The target, a ubiquinol-cytochrome c chaperone domain-containing protein from Alphaproteobacteria: MRTYIRNIYKKIIEQSKKKFFFDVFFVPQKPETKIEIFQLNLIIVLWYMKKKKFKEDDITFLISIFLKDLELLCFEMGEAESRIPKKMRKMTENFYGRLISYSNQFDMILKKKKCEIIKRLRINFNDEKIQYDKYSKYLEMNIKHFNKIEKNDFENLSFYEFSK

The starting minibinder, 84 residues long: MLEEFKKLSPEEKRKKLDRMLKILKSDAKFFKENGFFDDEDDEILKELESEFEKAEDDDEELDELFEKFFSLRLALIAKIVGHI

Modelled complex:
């Protein structure tokens, strides 16, 4: 059961390393902005799994893998062990907020309703050079792409190939 | 995750459990502030904190606490899943 979740997580990692985020969308190659890219790709998958009524335990497990990686990242960045719980609190709260907020925006995109996705991206990335119109299009194309994937096909997950 | 935890020394296990408890308490604060945290959740957290304070350097006891801490963390994450 859990093997396919770990495979999905690996695919999210692979997608988040694609060069177009940096070369076309101009996302800076900083730890915080790389985390932002990863969170967005992960949230697309989480939103899809919820929408297609995957077991909540599987969705929960995928989130738990990410939170463990955030803790490991704190160690790799040189955080003192005594400060890690506070750092994890901030990163976790930021992620939960993004998960709820972006999921709502993704629902509005599918319903062809007015949404604030570009505003959310600007706030969360906090960078003036990023091509938010292109990033927004990437998200829209992936939301539409994932919505067409049947639950039984999910183990062969692929993201929309933007760079073509 | 339990398998990696089992390989730790009792001292390392205690450090990890202490960190897990602090993260759980911080998560609980967030959930309480947003209305996702009920009295049953709070009682479970208090009981686990008490169990950890009384725990000895026994690998089996520390491994059981890890499972309980991890289960509570999953229960809190599940509340977020219910809202998306």
């Amino acid at each position: 059961m859990r093997t396919y979740i770990r495979n999905i997580y690996k695919k999210i990692i692979e997608q988040s390393k694609k060069k177009f985020f940096f070369d076309v969308f101009f996302v800076p190659q900083k730890p915080e902005t790389k985390i932002e890219i990863f969170q967005l790709n992960l949230i697309i998958v989480l939103w899809y799994m919820k929408k297609k009524k995957f077991k909540e335990d599987d969705i929960t497990f995928l989130i738990s893998i990410f939170l463990k990686d955030l803790e490991l990242l704190c160690f790799e960045m040189g955080e003192a062990e005594s400060r890690i719980p506070k750092k994890m609190r901030k990163m976790t709260e930021n992620f939960y907020g993004r998960l709820i907020s972006y999921s709502n925006q993704f629902d509005m995109i599918l319903k062809k309703k007015k949404c604030e996705i570009i505003k959310r991206l600007r706030i969360n990335f906090n960078d003036e050079k990023i091509q938010y119109d292109k990033y927004s299009k990437y998200l829209e194309m992936n939301i539409k792409h994932f919505n067409k994937i049947e639950k039984n096909d999910f183990e062969n997950l692929s993201f929309y190939e933007f760079s073509k | 995750m339990l398998e990696e935890f089992k390989k730790l020394s009792p001292e390392e296990k205690r450090k990890k459990l202490d960190r897990m408890l602090k993260i759980l308490k911080s998560d609980a604060k967030f959930f309480k502030e947003n209305g996702f945290f009920d009295d049953e959740d709070d009682e479970i957290l208090k009981e686990l904190e008490s169990e950890f304070e009384k725990a000895e350097d026994d690998d089996e006891e520390l491994d059981e606490l890890f499972e309980k801490f991890f289960s509570l963390r999953l229960a809190l994450i599940a509340k977020i899943v219910g809202h998306i």

The site is helical. The binder's fourth helix lies against target Thr60, Ile63 and Leu67 and reaches Tyr96 and Leu99, while its second helix follows target Pro85, Met88, Arg89 and Glu93. Every structure and every effect on binding described here comes from computation, not experiment. Each trial is compared with the reference, the best design so far.

The first trial is Phe31→Tyr/Ile77→Gln. Binder Phe31 touches target Tyr96, and Ile77 sits among target Thr60, Ile63, Ser64 and Leu67. The pair ranks far worse, with no reliable model of the complex. Burying a polar amide in a largely nonpolar patch is a plausible cause, though the added hydroxyl may also matter.

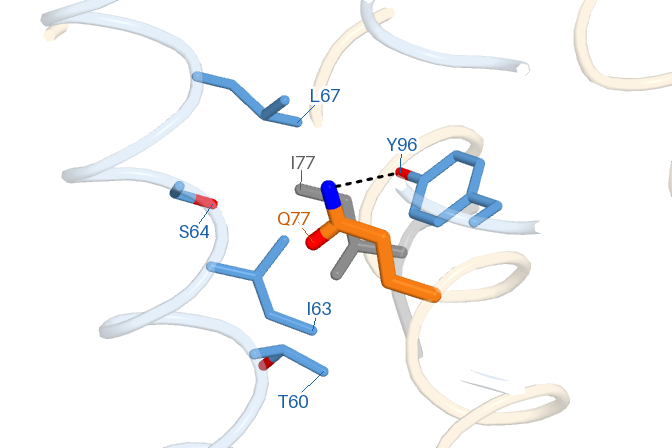
Ile77→Gln beside target Thr60, Ile63, Ser64 and Leu67, with the old side chain gray, the new one orange and target residues blue. Each close-up shows one of several predicted models, with close polar atoms joined by dashes; only those that persist from model to model count as bonds in the text.

Ile23→Val/Val81→Ile alters both contact helices. Ile23 rests on target Pro85 and Met88; Val81 meets target Glu56 and Ile59 and makes a backbone hydrogen bond to Lys50. This ranks worse, and the binder's placement is uncertain. Both mutations preserve hydrophobicity, which suggests that size matters at one position or both.

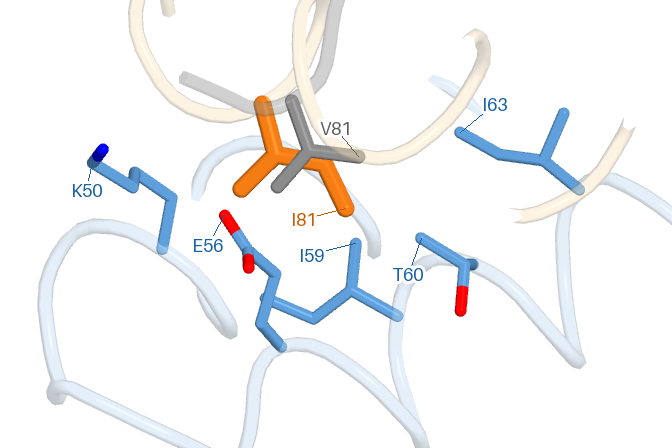
Val81→Ile near target Lys50, Glu56 and Ile59.

In Met1→Asp/Lys29→Asp, the original methionine leans on target Lys68, and the original lysine lies near target Arg89. The variant ranks better and becomes the reference. Asp1 only grazes Lys68, but Asp29 forms a salt bridge with Arg89. Turning repulsion into attraction is a likely benefit, although neither mutation is tested alone.

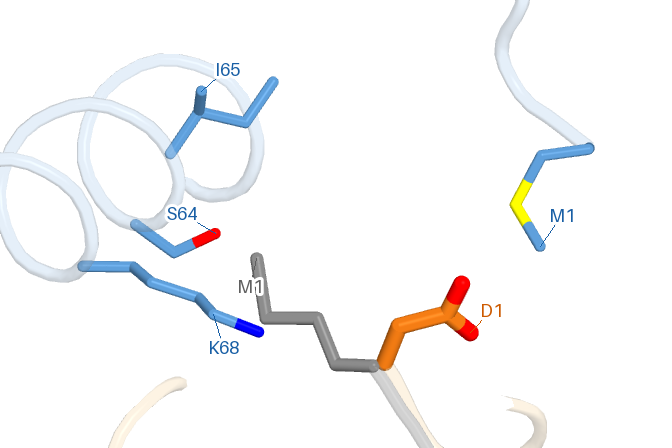
Binder Met1→Asp near target Ser64, Ile65 and Lys68.

Ile80→Lys replaces a fourth-helix residue that contacts target Tyr96 and Leu99. It is expected to reduce affinity sharply. No dependable binding geometry emerges, probably because this hydrophobic patch cannot compensate for taking a charge out of water.

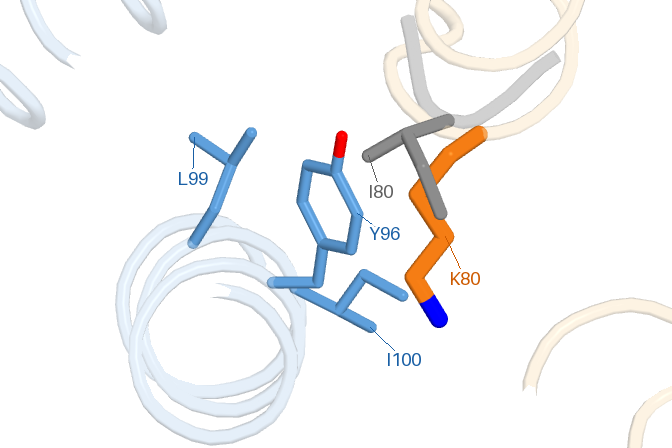
Ile80→Lys, overlaid on the earlier design's pose, with target Tyr96, Leu99 and Ile100.

Ile77→Trp/Ala78→Tyr changes the isoleucine facing target Ile63 and Leu67, along with a neighbor that just brushes target Thr60. The result ranks far worse and cannot be placed reliably. Two aromatic side chains may be too bulky to fit between the helices.

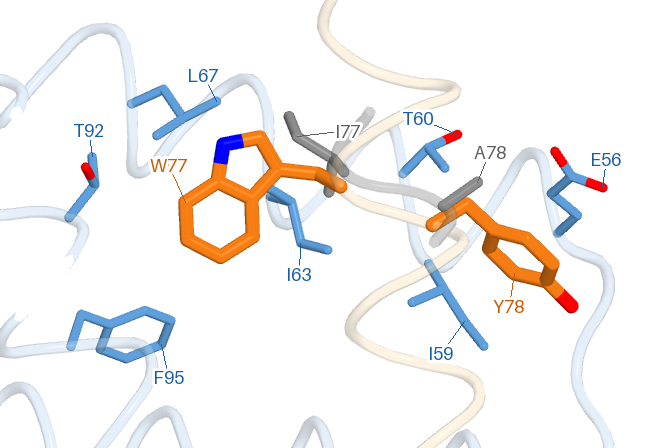
Ile77→Trp/Ala78→Tyr among target Ile59, Thr60, Ile63 and Leu67.

Next comes Arg19→Lys/Asp29→Lys/Leu74→Ile. On the second helix, Arg19 pairs with target Glu71 and Glu81 and touches Phe75 and Ile84, while Asp29 pairs with target Arg89. On the fourth, Leu74 contacts target Thr60. The combination ranks far worse, leaving no trustworthy contacts to inspect. Lys29 presumably restores the repulsion, and Lys19 may span two carboxylates less well than arginine, but the three effects cannot be separated.

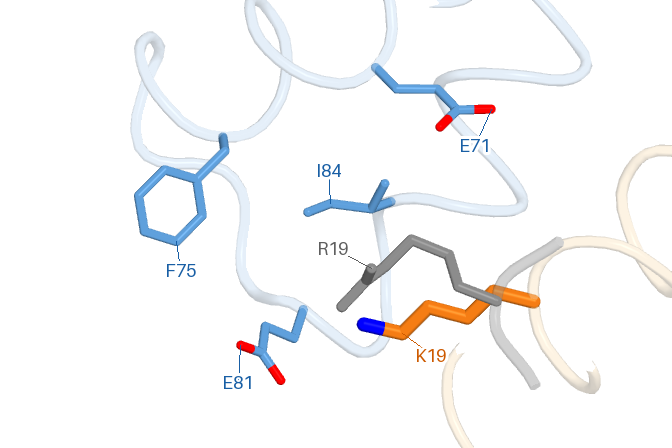
Arg19→Lys with target Glu71, Phe75, Glu81 and Ile84.

Ser26→Gly removes a second-helix side chain lying against target Arg89. It is expected to enhance affinity and is carried forward. Gly26 hardly contacts the arginine, so no new interaction explains the gain. Perhaps the extra room outweighs glycine's usual cost in a helix.

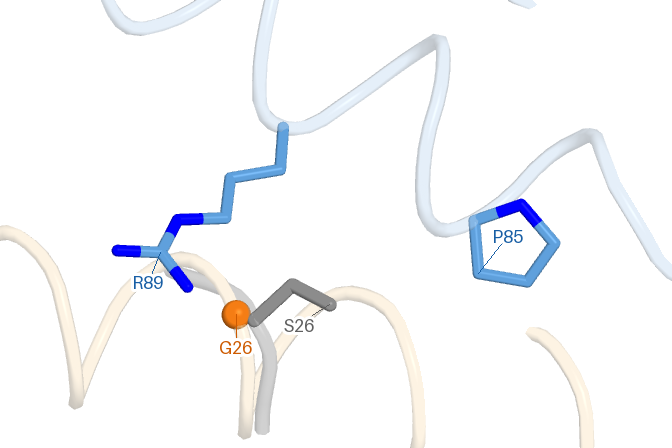
Ser26→Gly opposite target Pro85 and Arg89.

Leu24→Ile/Ile84→Met involves a second-helix residue with no consistent target contact and the binder's terminal residue, which touches target Lys50, Leu99, Ile100 and Ser103. This ranks better, and both mutations are kept. Ile24 still has no steady partner, while Met84 retains Lys50 and Leu99 and trades the others for target Leu46. Binder Val81 also gains target Thr60, as binder Arg73 eases off target Leu67. Methionine's flexible reach may help, though Ile24 could contribute indirectly.

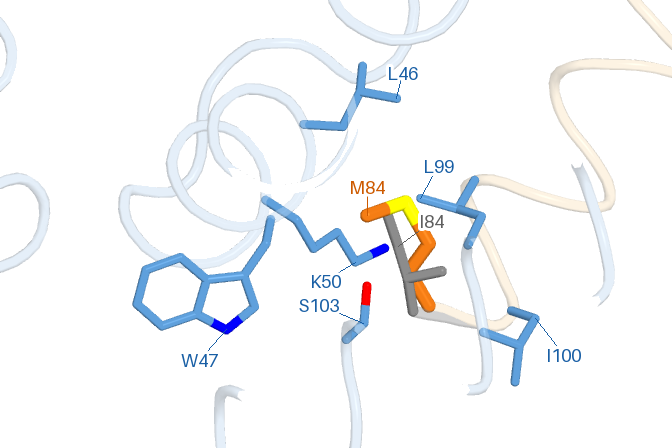
Ile84→Met with target Leu46, Lys50, Leu99, Ile100 and Ser103.

Ile23→Val is now tried alone, at the contact with target Pro85 and Met88. It ranks worse. Valine keeps both partners but, being one carbon smaller, probably fills the space less well. That may also account for the earlier result with Val81→Ile.

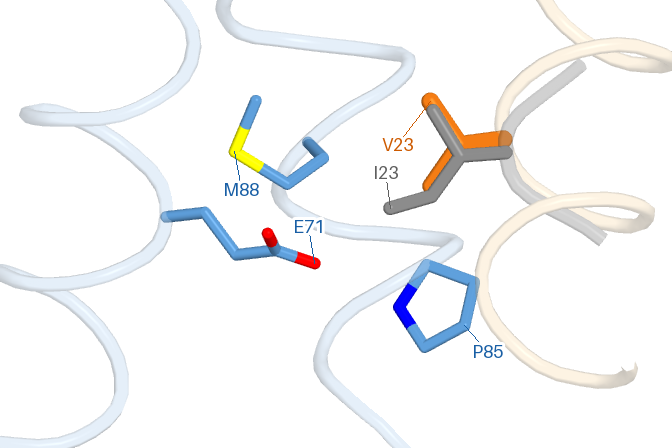
Ile23→Val beside target Glu71, Pro85 and Met88.

Arg73→Asn shortens a fourth-helix residue that only skims target Leu67 and Met88. The mutation is expected to reduce affinity. Asn73 makes no lasting contact, and binder Asp29 and Glu33 both lose their salt bridges to target Arg89. Arg73 may therefore help set the binder's orientation.

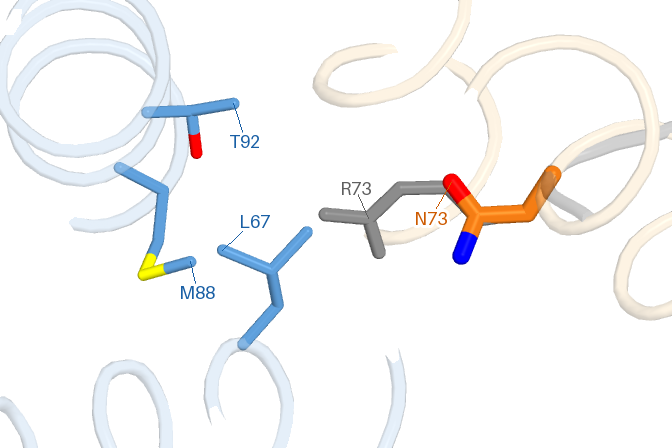
Arg73→Asn near target Leu67, Met88 and Thr92.

Lys22→Glu/Glu33→Lys reverses two charges on the second helix, where Lys22 touches target Pro85 and Glu33 pairs with target Arg89. The double reversal ranks worse. Glu22 keeps the proline contact, but Lys33 puts a positive charge beside Arg89, the likeliest cost. Elsewhere, binder Ile80 picks up target Leu99, and binder Val81 loses target Thr60.

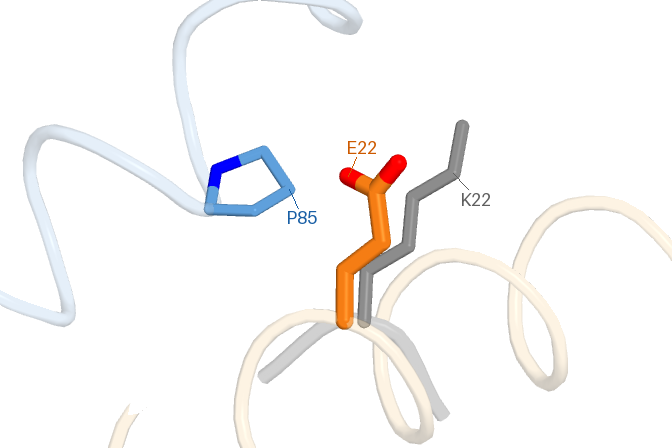
Lys22→Glu beside target Pro85.

Ser50→Glu falls on the third helix, at a position with no regular target contact. It ranks about the same, so the reference stands. Glutamate finds no partner either, as suits a position outside the interface.

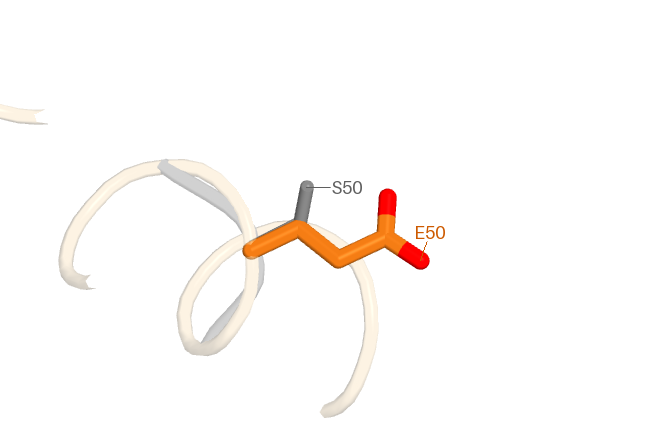
Ser50→Glu, with no target residue close enough to draw.

Ile23→Val/Arg73→Tyr revisits the isoleucine on target Pro85 and Met88 and the arginine at the edge of target Leu67 and Met88. A large reduction in affinity is expected. Tyr73 settles against Leu67, but Val23 loses Pro85 and binder Val81 loses target Thr60. Since valine alone costs less, tyrosine seems to add to the penalty, perhaps by shifting the helices.

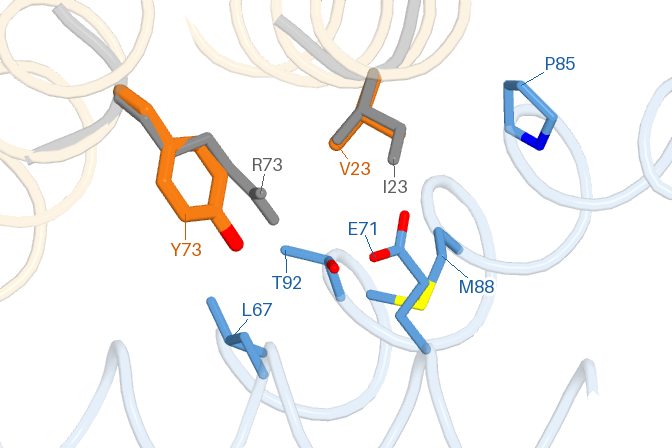
Ile23→Val/Arg73→Tyr with target Leu67, Pro85 and Met88.

In Gly26→Ser/Ile77→Glu, the glycine scarcely reaches target Arg89, whereas the isoleucine nestles among target Thr60, Ile63, Ser64 and Leu67. The variant ranks far worse and yields no convincing complex. Serine undoes an earlier gain, and burying a carboxylate probably adds a substantial cost.

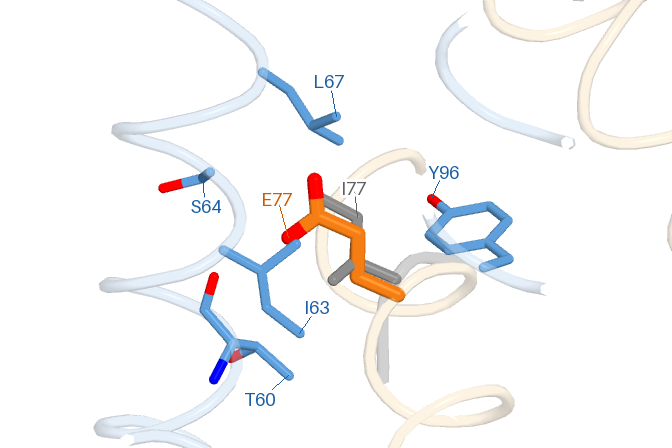
Ile77→Glu facing target Thr60, Ile63, Ser64 and Leu67.

Lys22→Glu/Asp27→Ala/Glu33→Lys repeats the charge reversals at the contacts with target Pro85 and Arg89, and also replaces an aspartate that grazes target Thr92. It ranks better and becomes the reference. Ala27 now sits against target Tyr96, and Glu22 touches both Pro85 and Arg89. Lys33 forms a salt bridge with target Glu93, despite lying near target Lys90. Binder Arg19 gains packing against target Glu71 and Met88 but leaves Phe75, binder Ile23 exchanges target Pro85 for Leu67, and binder Leu74 leaves target Thr60.

The two reversals alone rank worse against the same reference, so Asp27→Ala makes the difference in this background. Replacing a carboxylate with a small nonpolar side chain may let the helix reseat, giving the new charges better partners.

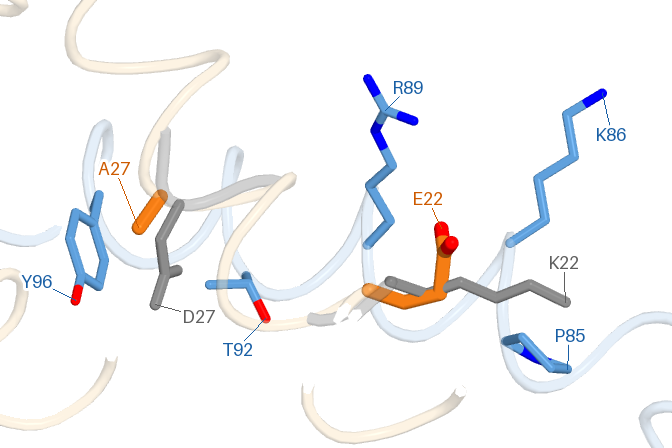
Lys22→Glu/Asp27→Ala, with the old binder overlaid on the new pose, beside target Pro85, Arg89, Thr92 and Tyr96.

This design is the best overall and ranks far better than the start: DLEEFKKLSPEEKRKKLDRMLEIIKGAADFFKKNGFFDDEDDEILKELESEFEKAEDDDEELDELFEKFFSLRLALIAKIVGHM

It carries Met1→Asp/Lys22→Glu/Leu24→Ile/Ser26→Gly/Asp27→Ala/Lys29→Asp/Glu33→Lys/Ile84→Met, and its interface is modelled with confidence.

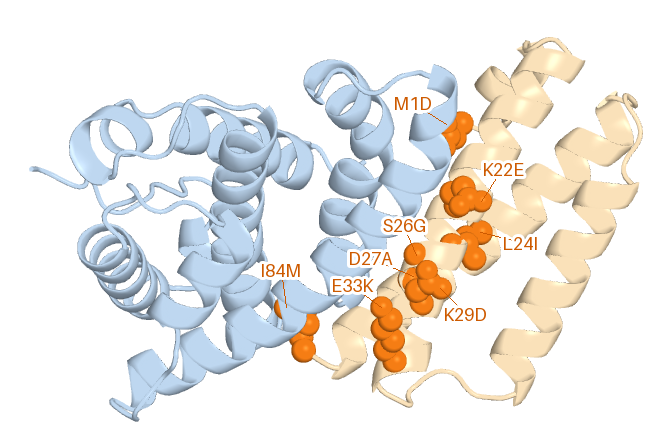
The final complex, with the target pale blue, the binder pale orange and side chains that differ from the start as orange spheres.

For this target, the predictions favor a closely fitted hydrophobic center. Binder Ile77 belongs against target Ile63 and Leu67, Ile23 against target Leu67 and Met88, and Val81 against target Ile59. Binder Phe30, Phe31 and Ile80 surround target Tyr96, while a flexible Met84 reaches target Leu46. Small residues are preferred at binder positions 26 and 27, and arginine over asparagine or tyrosine at 73.

Around that center, the models favor complementary charges: binder Asp1 with target Lys68, Lys15 with target Glu81, Arg19 with target Glu71 and Glu81, and Asp29 with target Arg89. Binder Glu22 and Lys33 are supported only together with Ala27. The predictions argue against lysine at binder position 80, a shorter side chain at 23, and replacing the acidic partners of target Arg89 with lysine. They also disfavor polar or bulky residues at 77, though those appear only alongside other mutations.